Q: A tryptophan sits among the helices of this site on SlyA, a transcriptional regulator from Gammaproteobacteria. The target sequence is: MYLKGTLNLTSHAEKRTHQSQTTSENRENTGKRIAAVARQWRTALDGRLKPTGLSQAKWLVLLDIKRQGEGRLQKELAKNLGVEGPTLVRTLDALEAIELVQRRSGITDRRAKTVHLTERAHALVGEVEQSAAHLREEILDGITSNDMEVFLTVLDRMSSNIKNLNQSSAD

The starting minibinder, 66 residues long, is: DDDDDDDEFFFEAVKNIAREREGVDGDDARRAARAILSSLSEEQLAIAKFIFFPFGPKALAKFLSQ

A model of the two together, with the target as the first chain:
Amino acid sequence: MYLKGTLNLTSHAEKRTHQSQTTSENRENTGKRIAAVARQWRTALDGRLKPTGLSQAKWLVLLDIKRQGEGRLQKELAKNLGVEGPTLVRTLDALEAIELVQRRSGITDRRAKTVHLTERAHALVGEVEQSAAHLREEILDGITSNDMEVFLTVLDRMSSNIKNLNQSSAD
Amino acid sequence: DDDDDDDEFFFEAVKNIAREREGVDGDDARRAARAILSSLSEEQLAIAKFIFFPFGPKALAKFLSQ
């Protein structure tokens, strides 16, 4: 009796303490878990990009041209990417040499070069986008629509909380 | 080579963020960028690069401000 009664009290108290510690550990590990999954996802994507032979910098440039629209000025592309003009020029030279971009001089200002994707670049980006989409579906396999909705809502709440912290600190 | 491209783009993005935050240019911006990078753990540095390349310099700036 006294041993069983002791076990019940100990087990009940230990269960509450364990559950509280587990909840605290889960909250403490949330950021690390998000970062780890993000890294694992990127590593898988890099494996799908590796056969193209393009660096991440070259992909960043190609995707930005596609996203922002072709025919934008070279200097605006450098500004949007946050890099120096000469650094972008070297990358564009390499992309032009493998026929993924084409530069054209401006009509009124020959220094004002515009940047365009070639048909080969459009095809390559399309293949990679399709591979990225297939990878996404593989990674999300087995996740129900309800779980995904809850997950995205939680992510939105966390993003909003972080934004609120930055606004409060700006005072 | 390709790794040099990535490192150069990443450093310049950090430098631009430092320039915007500190109001500095040139060598002062480079020193500020190095200070930011030296304050990061190896894991944090890997995360910063992981954020920059798929999501761009604005996302990187958000990460570095935390």
């Amino acid at each position: 009796m006294y041993l069983k009664g002791t076990l019940n009290l100990t087990s009940h108290a230990e269960k509450r303490t364990h559950q509280s510690q587990t909840t605290s550990e889960n909250r403490e590990n949330t950021g690390k878990r998000i970062a780890a999954v993000a890294r694992q996802w990127r590593t898988a994507l890099d494996g799908r990009l590796k056969p193209t032979g393009l660096s991440q910098a070259k992909w960043l440039v190609l995707l930005d041209i596609k996203r922002q629209g072709e025919g934008r000025l070279q200097k605006e592309l450098a500004k949007n990417l946050g890099v120096e003009g000469p650094t972008l020029v070297r990358t564009l030279d390499a992309l032009e040499a493998i026929e993924l971009v084409q530069r054209r001089s401006g009509i009124t200002d020959r220094r004002a070069k515009t940047v365009h994707l070639t048909e080969r670049a459009h095809a390559l980006v399309g293949e990679v986008e399709q591979s990225a989409a297939h990878l996404r579906e593989e990674i999300l396999d087995g996740i129900t629509s309800n779980d995904m909705e809850v997950f995205l809502t939680v992510l939105d709440r966390m993003s909003s909380n972080i934004k609120n912290l930055n606004q409060s600190s700006a005072d | 080579d390709d790794d040099d491209d990535d490192d150069e783009f990443f450093f310049e993005a950090v430098k631009n963020i430092a320039r915007e935050r500190e109001g500095v240019d040139g060598d002062d911006a480079r020193r500020a960028a190095r200070a930011i990078l030296s304050s990061l753990s190896e894991e944090q540095l890997a995360i910063a690069k992981f954020i920059f390349f798929p999501f761009g310099p604005k996302a990187l700036a958000k990460f570095l401000s935390q």

What kind of evidence is there about this pair?

A: Every structure and binding outcome here is computed, and none is measured.

Q: Binder D2, in helix 1, rests against target S55 and forms a salt bridge with K58. Is D2N neutral for binding?

A: Yes, it is predicted to be neutral, so the start remains the working design. N2 keeps the S55 contact and trades the salt bridge for a hydrogen bond to the target's G53 backbone, which may compensate.

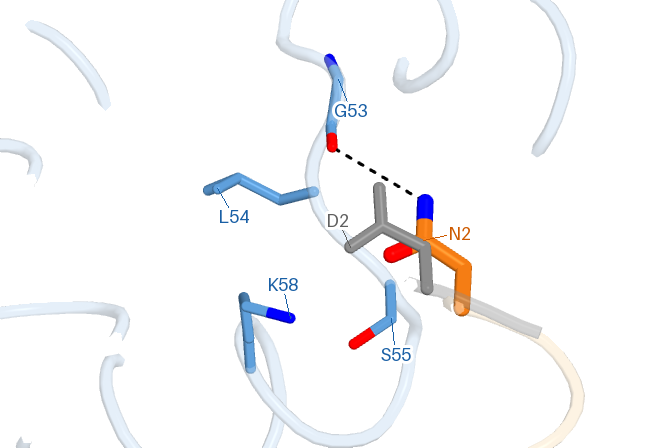
D2N, with the old side chain gray, the new one orange, and target G53, S55 and K58 blue. Dashes in these pictures mark polar contacts in a single prediction; a bond that most other predictions lack is treated as absent in the text.

Q: Binder P57, in helix 4, touches target L81. What happens to binding with P57L?

A: Predicted binding increases, and the substitution is kept. L57 meets both L81 and G82, probably covering this patch better with its longer nonpolar side chain. Binder D2 loses its salt bridge, and P54 its contact with target R42.

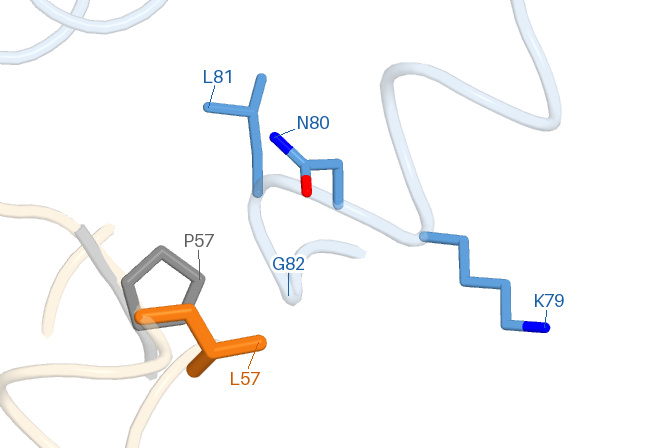
P57L near target L81 and G82, with the old binder overlaid on the new pose.

Q: If L57N replaced that leucine against target L81 and G82, would binding get stronger?

A: No, it is predicted to weaken greatly, so L57 stays. No reliable pose emerges, but a polar amide plausibly suits this nonpolar patch poorly.

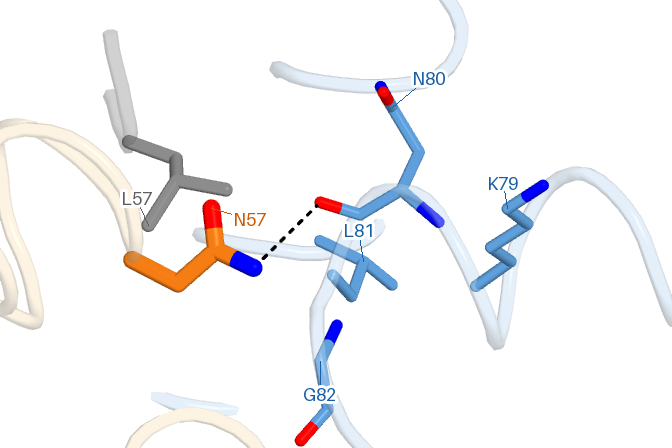
L57N beside target L81 and G82.

Q: Binder D5, in helix 1, pairs with the charge of target K58. Would D5T help or hurt?

A: Neither, in the prediction, and it is not kept. T5 only grazes target A57 and T91. Salt bridges appear from binder D2 to K58 and binder E43 to R39, perhaps offsetting the loss.

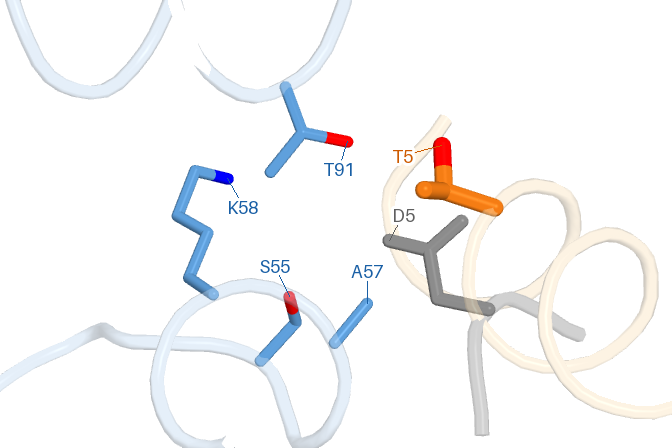
D5T among target A57, K58 and T91.

Q: Is D5Y, at the same partner of target K58, affinity-enhancing, affinity-reducing or affinity-neutral?

A: Affinity-reducing, as modelled, so D5 stays. Tyrosine skims target A57, R90, T91 and A94. The ring seems to give up the salt bridge without finding a snug fit in return.

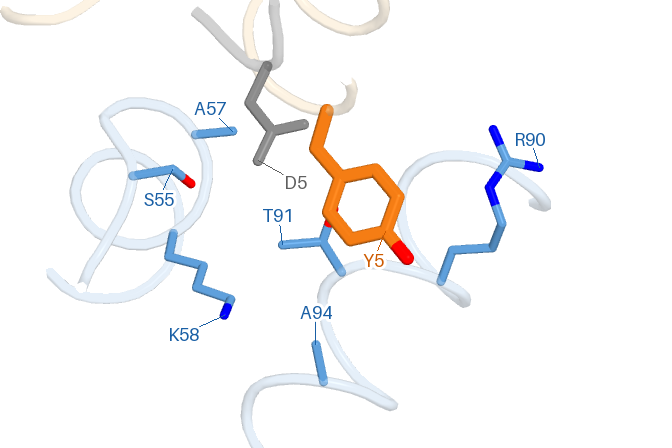
D5Y near target A57, K58, R90, T91 and A94.

Q: Binder E12, in helix 1, lies against target V83, E84 and T87, hydrogen bonding to T87 and the E84 backbone. How does E12R affect the favorability of binding?

A: Computed favorability falls sharply, and E12 is retained. The pose is uncertain, but arginine's side chain cannot accept hydrogen bonds as a carboxylate does, which may outweigh any attraction to E84.

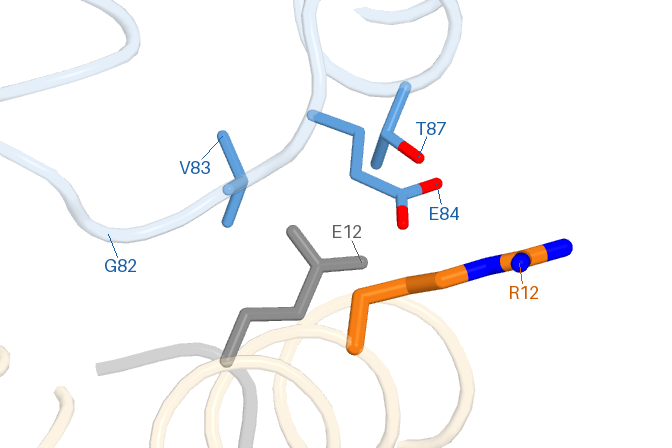
E12R beside target V83, E84 and T87.

Q: Binder F53, in helix 3, leans on target Q56 in the working design. Is F53G neutral?

A: No, it is predicted to be detrimental and is dropped. Glycine makes no lasting contact, the binder shifts, and its E8 loses hold of target T87. The ring may help seat the binder.

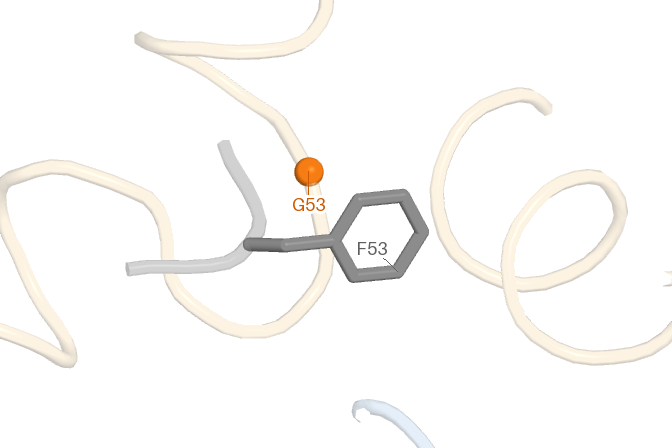
F53G, with the old binder overlaid on the new pose and no target residue close enough to draw.

Q: Back at binder D5 and its salt bridge to target K58, what happens with D5E?

A: Modelled binding increases, and E5 joins the working design. It keeps the bridge, nestles against target A57 and K58, and hydrogen bonds to S55 and T91. The extra methylene apparently brings those hydroxyls within reach while preserving the charge.

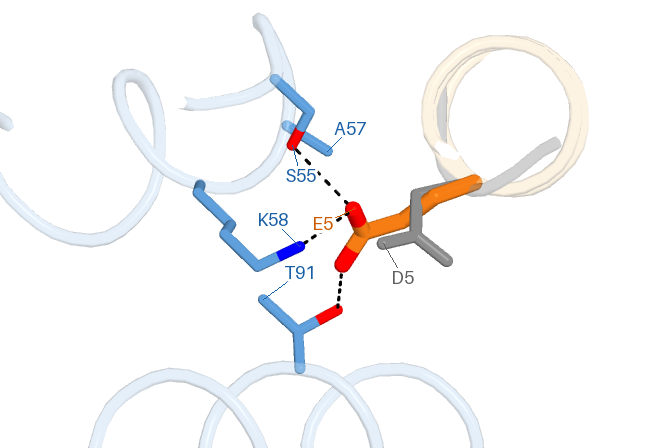
D5E among target S55, A57, K58 and T91, with the old binder overlaid on the new pose.

Q: Binder V24 sits in a loop without persistent target contact. Would V24I strengthen binding?

A: No, predicted binding stays about the same, and V24 remains. Isoleucine does not engage the target either, so its added bulk presumably contributes little.

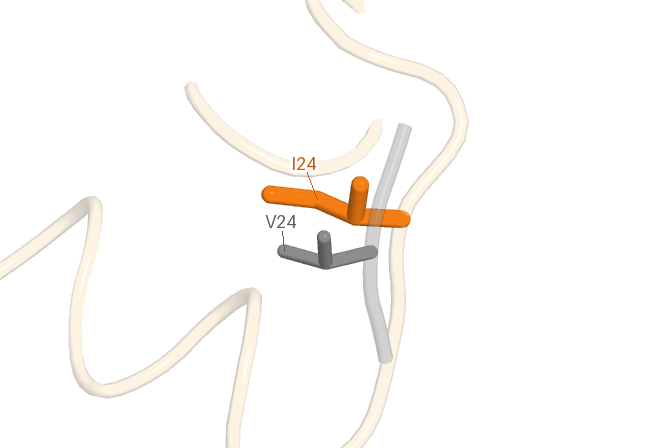
V24I, with no target residue close enough to draw.

Q: Binder R19, in helix 1, forms a salt bridge with target E84. Does R19H help or hurt?

A: Neither, by the prediction, so R19 stays. Histidine holds no stable contact. The bridge may be dispensable because binder K15 can also pair with E84.

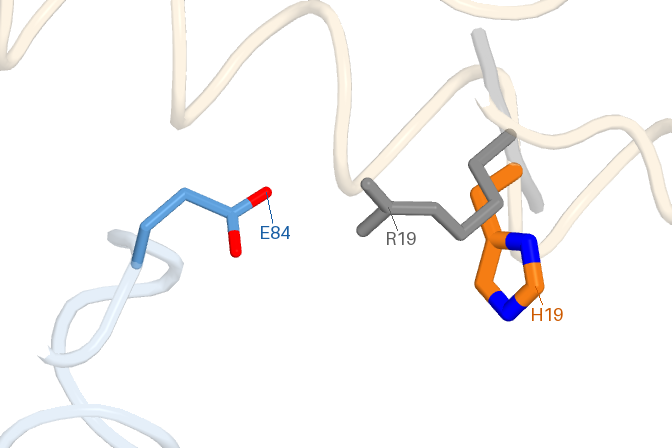
R19H near target E84.

Q: Binder D6, in helix 1, touches target Q56 and hydrogen bonds to the backbone of Q56 and A57. How would you classify D6L?

A: As strongly affinity-reducing in the model, and it is discarded. Leucine still touches Q56 but loses the hydrogen bonds, probably leaving backbone amides without a partner.

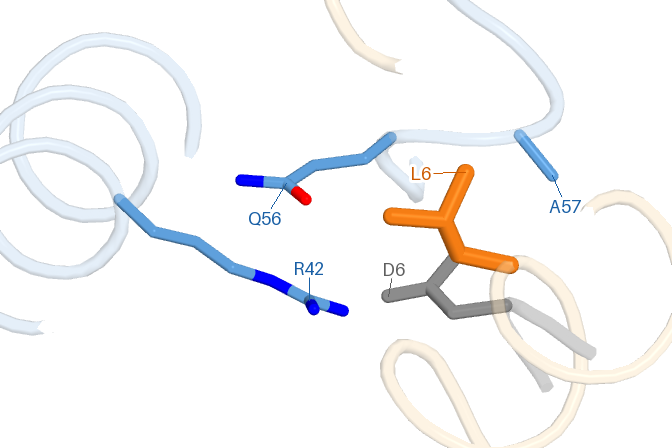
D6L near target R42, Q56 and A57, with the old binder overlaid on the new pose.

Q: Binder P54, in helix 3, contacts target R42, and its backbone hydrogen bonds to R67. What does P54S do to the favorability of binding?

A: Predicted favorability goes up, so S54 is carried forward. Serine only brushes R67, while binder E43 gains contact with target A35. These contacts do not readily explain the gain.

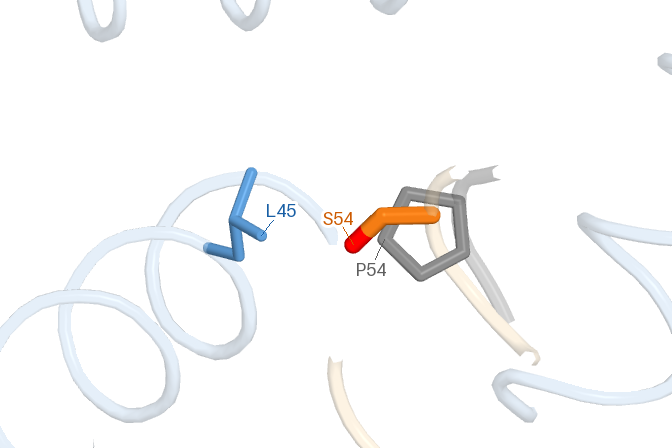
P54S near target L45, with the old binder overlaid on the new pose.

Q: Binder F52, in helix 3, presses against target L60. Is F52L a neutral substitution?

A: No, the computed effect is detrimental, and F52 stays. Leucine scarcely reaches L60, and binder D6 loses a hydrogen bond to target Q56. Being nonpolar seems insufficient without the ring's reach.

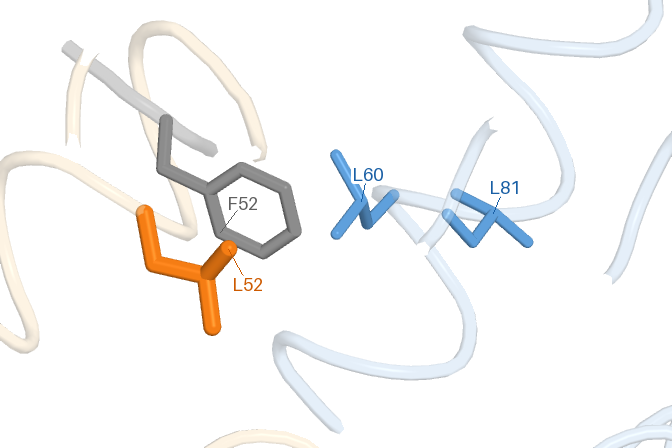
F52L beside target L60 and L81.

Q: Binder E12 still hydrogen bonds to target T87 and the E84 backbone. What happens with E12D?

A: Predicted binding stays put, so E12 remains. Aspartate preserves those bonds and the packing, though it sits near E84's like charge. Alongside E12R, this suggests that the carboxylate matters more than its exact reach.

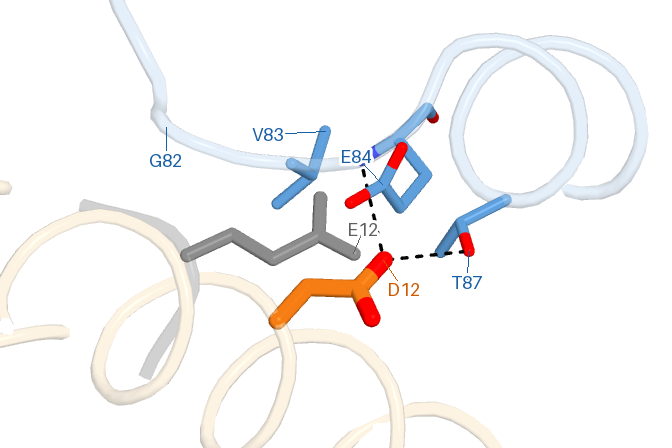
E12D beside target V83, E84 and T87.

Q: Binder I47, in helix 3, lightly touches target I34 and A38. Would a design with I47L bind more strongly?

A: No, it is expected to bind about the same and is not adopted. Leucine makes no consistent contact, but there was probably little to lose.

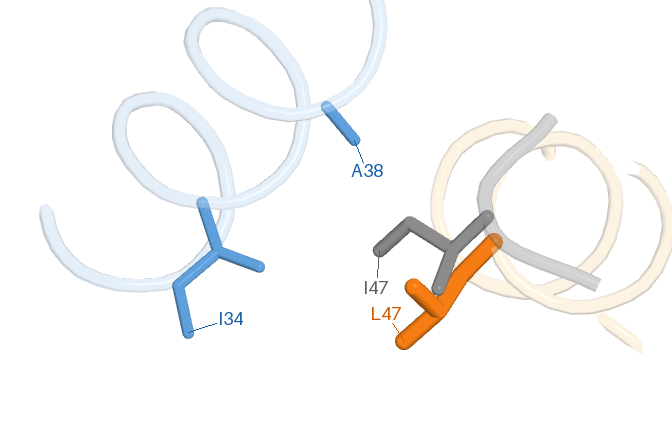
I47L near target I34 and A38.

Q: Binder S54 makes only glancing contact with target R67. Would S54H help or hurt?

A: It is predicted to help, and H54 enters the working design. Histidine hydrogen bonds to target D46, likely reaching an acceptor too distant for serine. The gain comes despite losses elsewhere, including binder R19's bridge to E84.

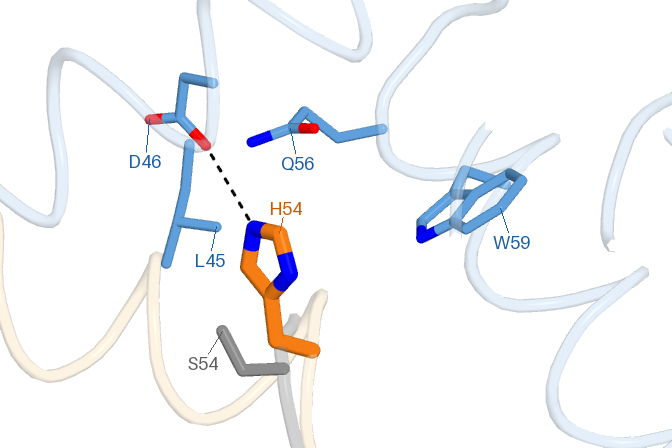
S54H among target L45, D46, Q56 and W59.

Q: Binder E8, in helix 1, touches and hydrogen bonds to target T87 and forms a salt bridge with R90. Which category fits E8K?

A: Affinity-neutral, as computed, so E8 stays. Lysine retains only the packing against T87. Tolerance of a reversed charge suggests that the polar contacts here add little.

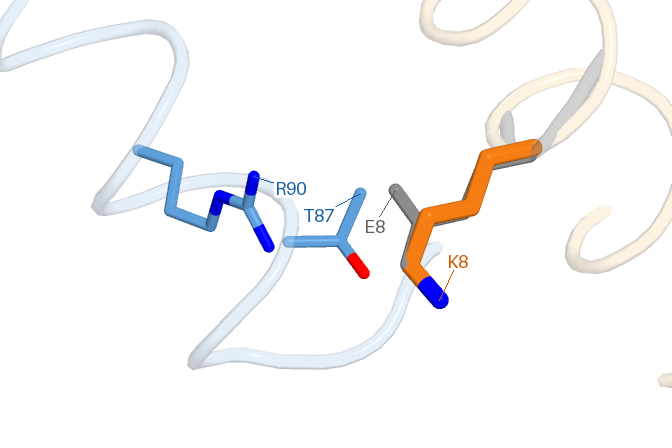
E8K beside target T87 and R90.

Q: Binder F53 now lies against target Q56, A57 and L60. How does F53L affect the favorability of binding?

A: It drops steeply in the prediction, and F53 is retained. Leucine touches only Q56, and binder F50 loses contact with target L45. Since glycine also fares worse, the broad ring probably fills space that smaller residues cannot.

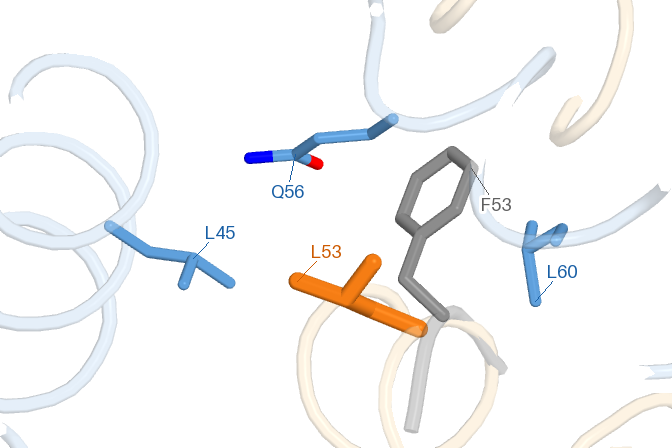
F53L near target L45, Q56 and L60, with the old binder overlaid on the new pose.

Q: Which design comes out best overall?

A: The one carrying D5E+P54H+P57L, which is predicted to bind far better than the start and has a confidently modelled interface. Its sequence is: DDDDEDDEFFFEAVKNIAREREGVDGDDARRAARAILSSLSEEQLAIAKFIFFHFGLKALAKFLSQ

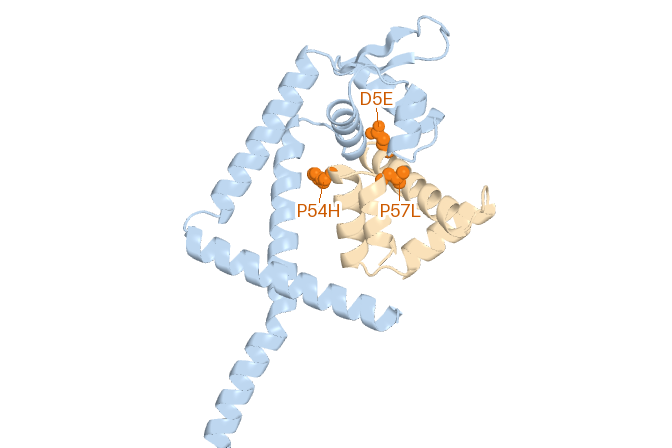
The whole final complex, with the target pale blue, the binder pale orange, and side chains that differ from the start as orange spheres.

Q: What does this target want from a binder?

A: On binder helix 1, the predictions favor carboxylates that meet target backbone and hydroxyl groups: D6 at Q56 and A57, either acid at position 12 for the E84 backbone and T87, and glutamate at position 5 to reach S55, T91 and K58. Binder F9 lies against target A57, V61, V83, T87 and T91, though no substitution tests it.

On helices 3 and 4, they favor phenylalanines at binder positions 52 and 53 against target L60, histidine at 54 for target D46, and leucine at 57 over target L81 and G82. The substitutions at binder positions 2, 8, 19, 24 and 47 make little predicted difference, even where they remove a salt bridge.

The predictions argue against leucine at binder position 6, arginine at 12, tyrosine at 5, asparagine at 57, and smaller side chains in place of the rings at 52 and 53.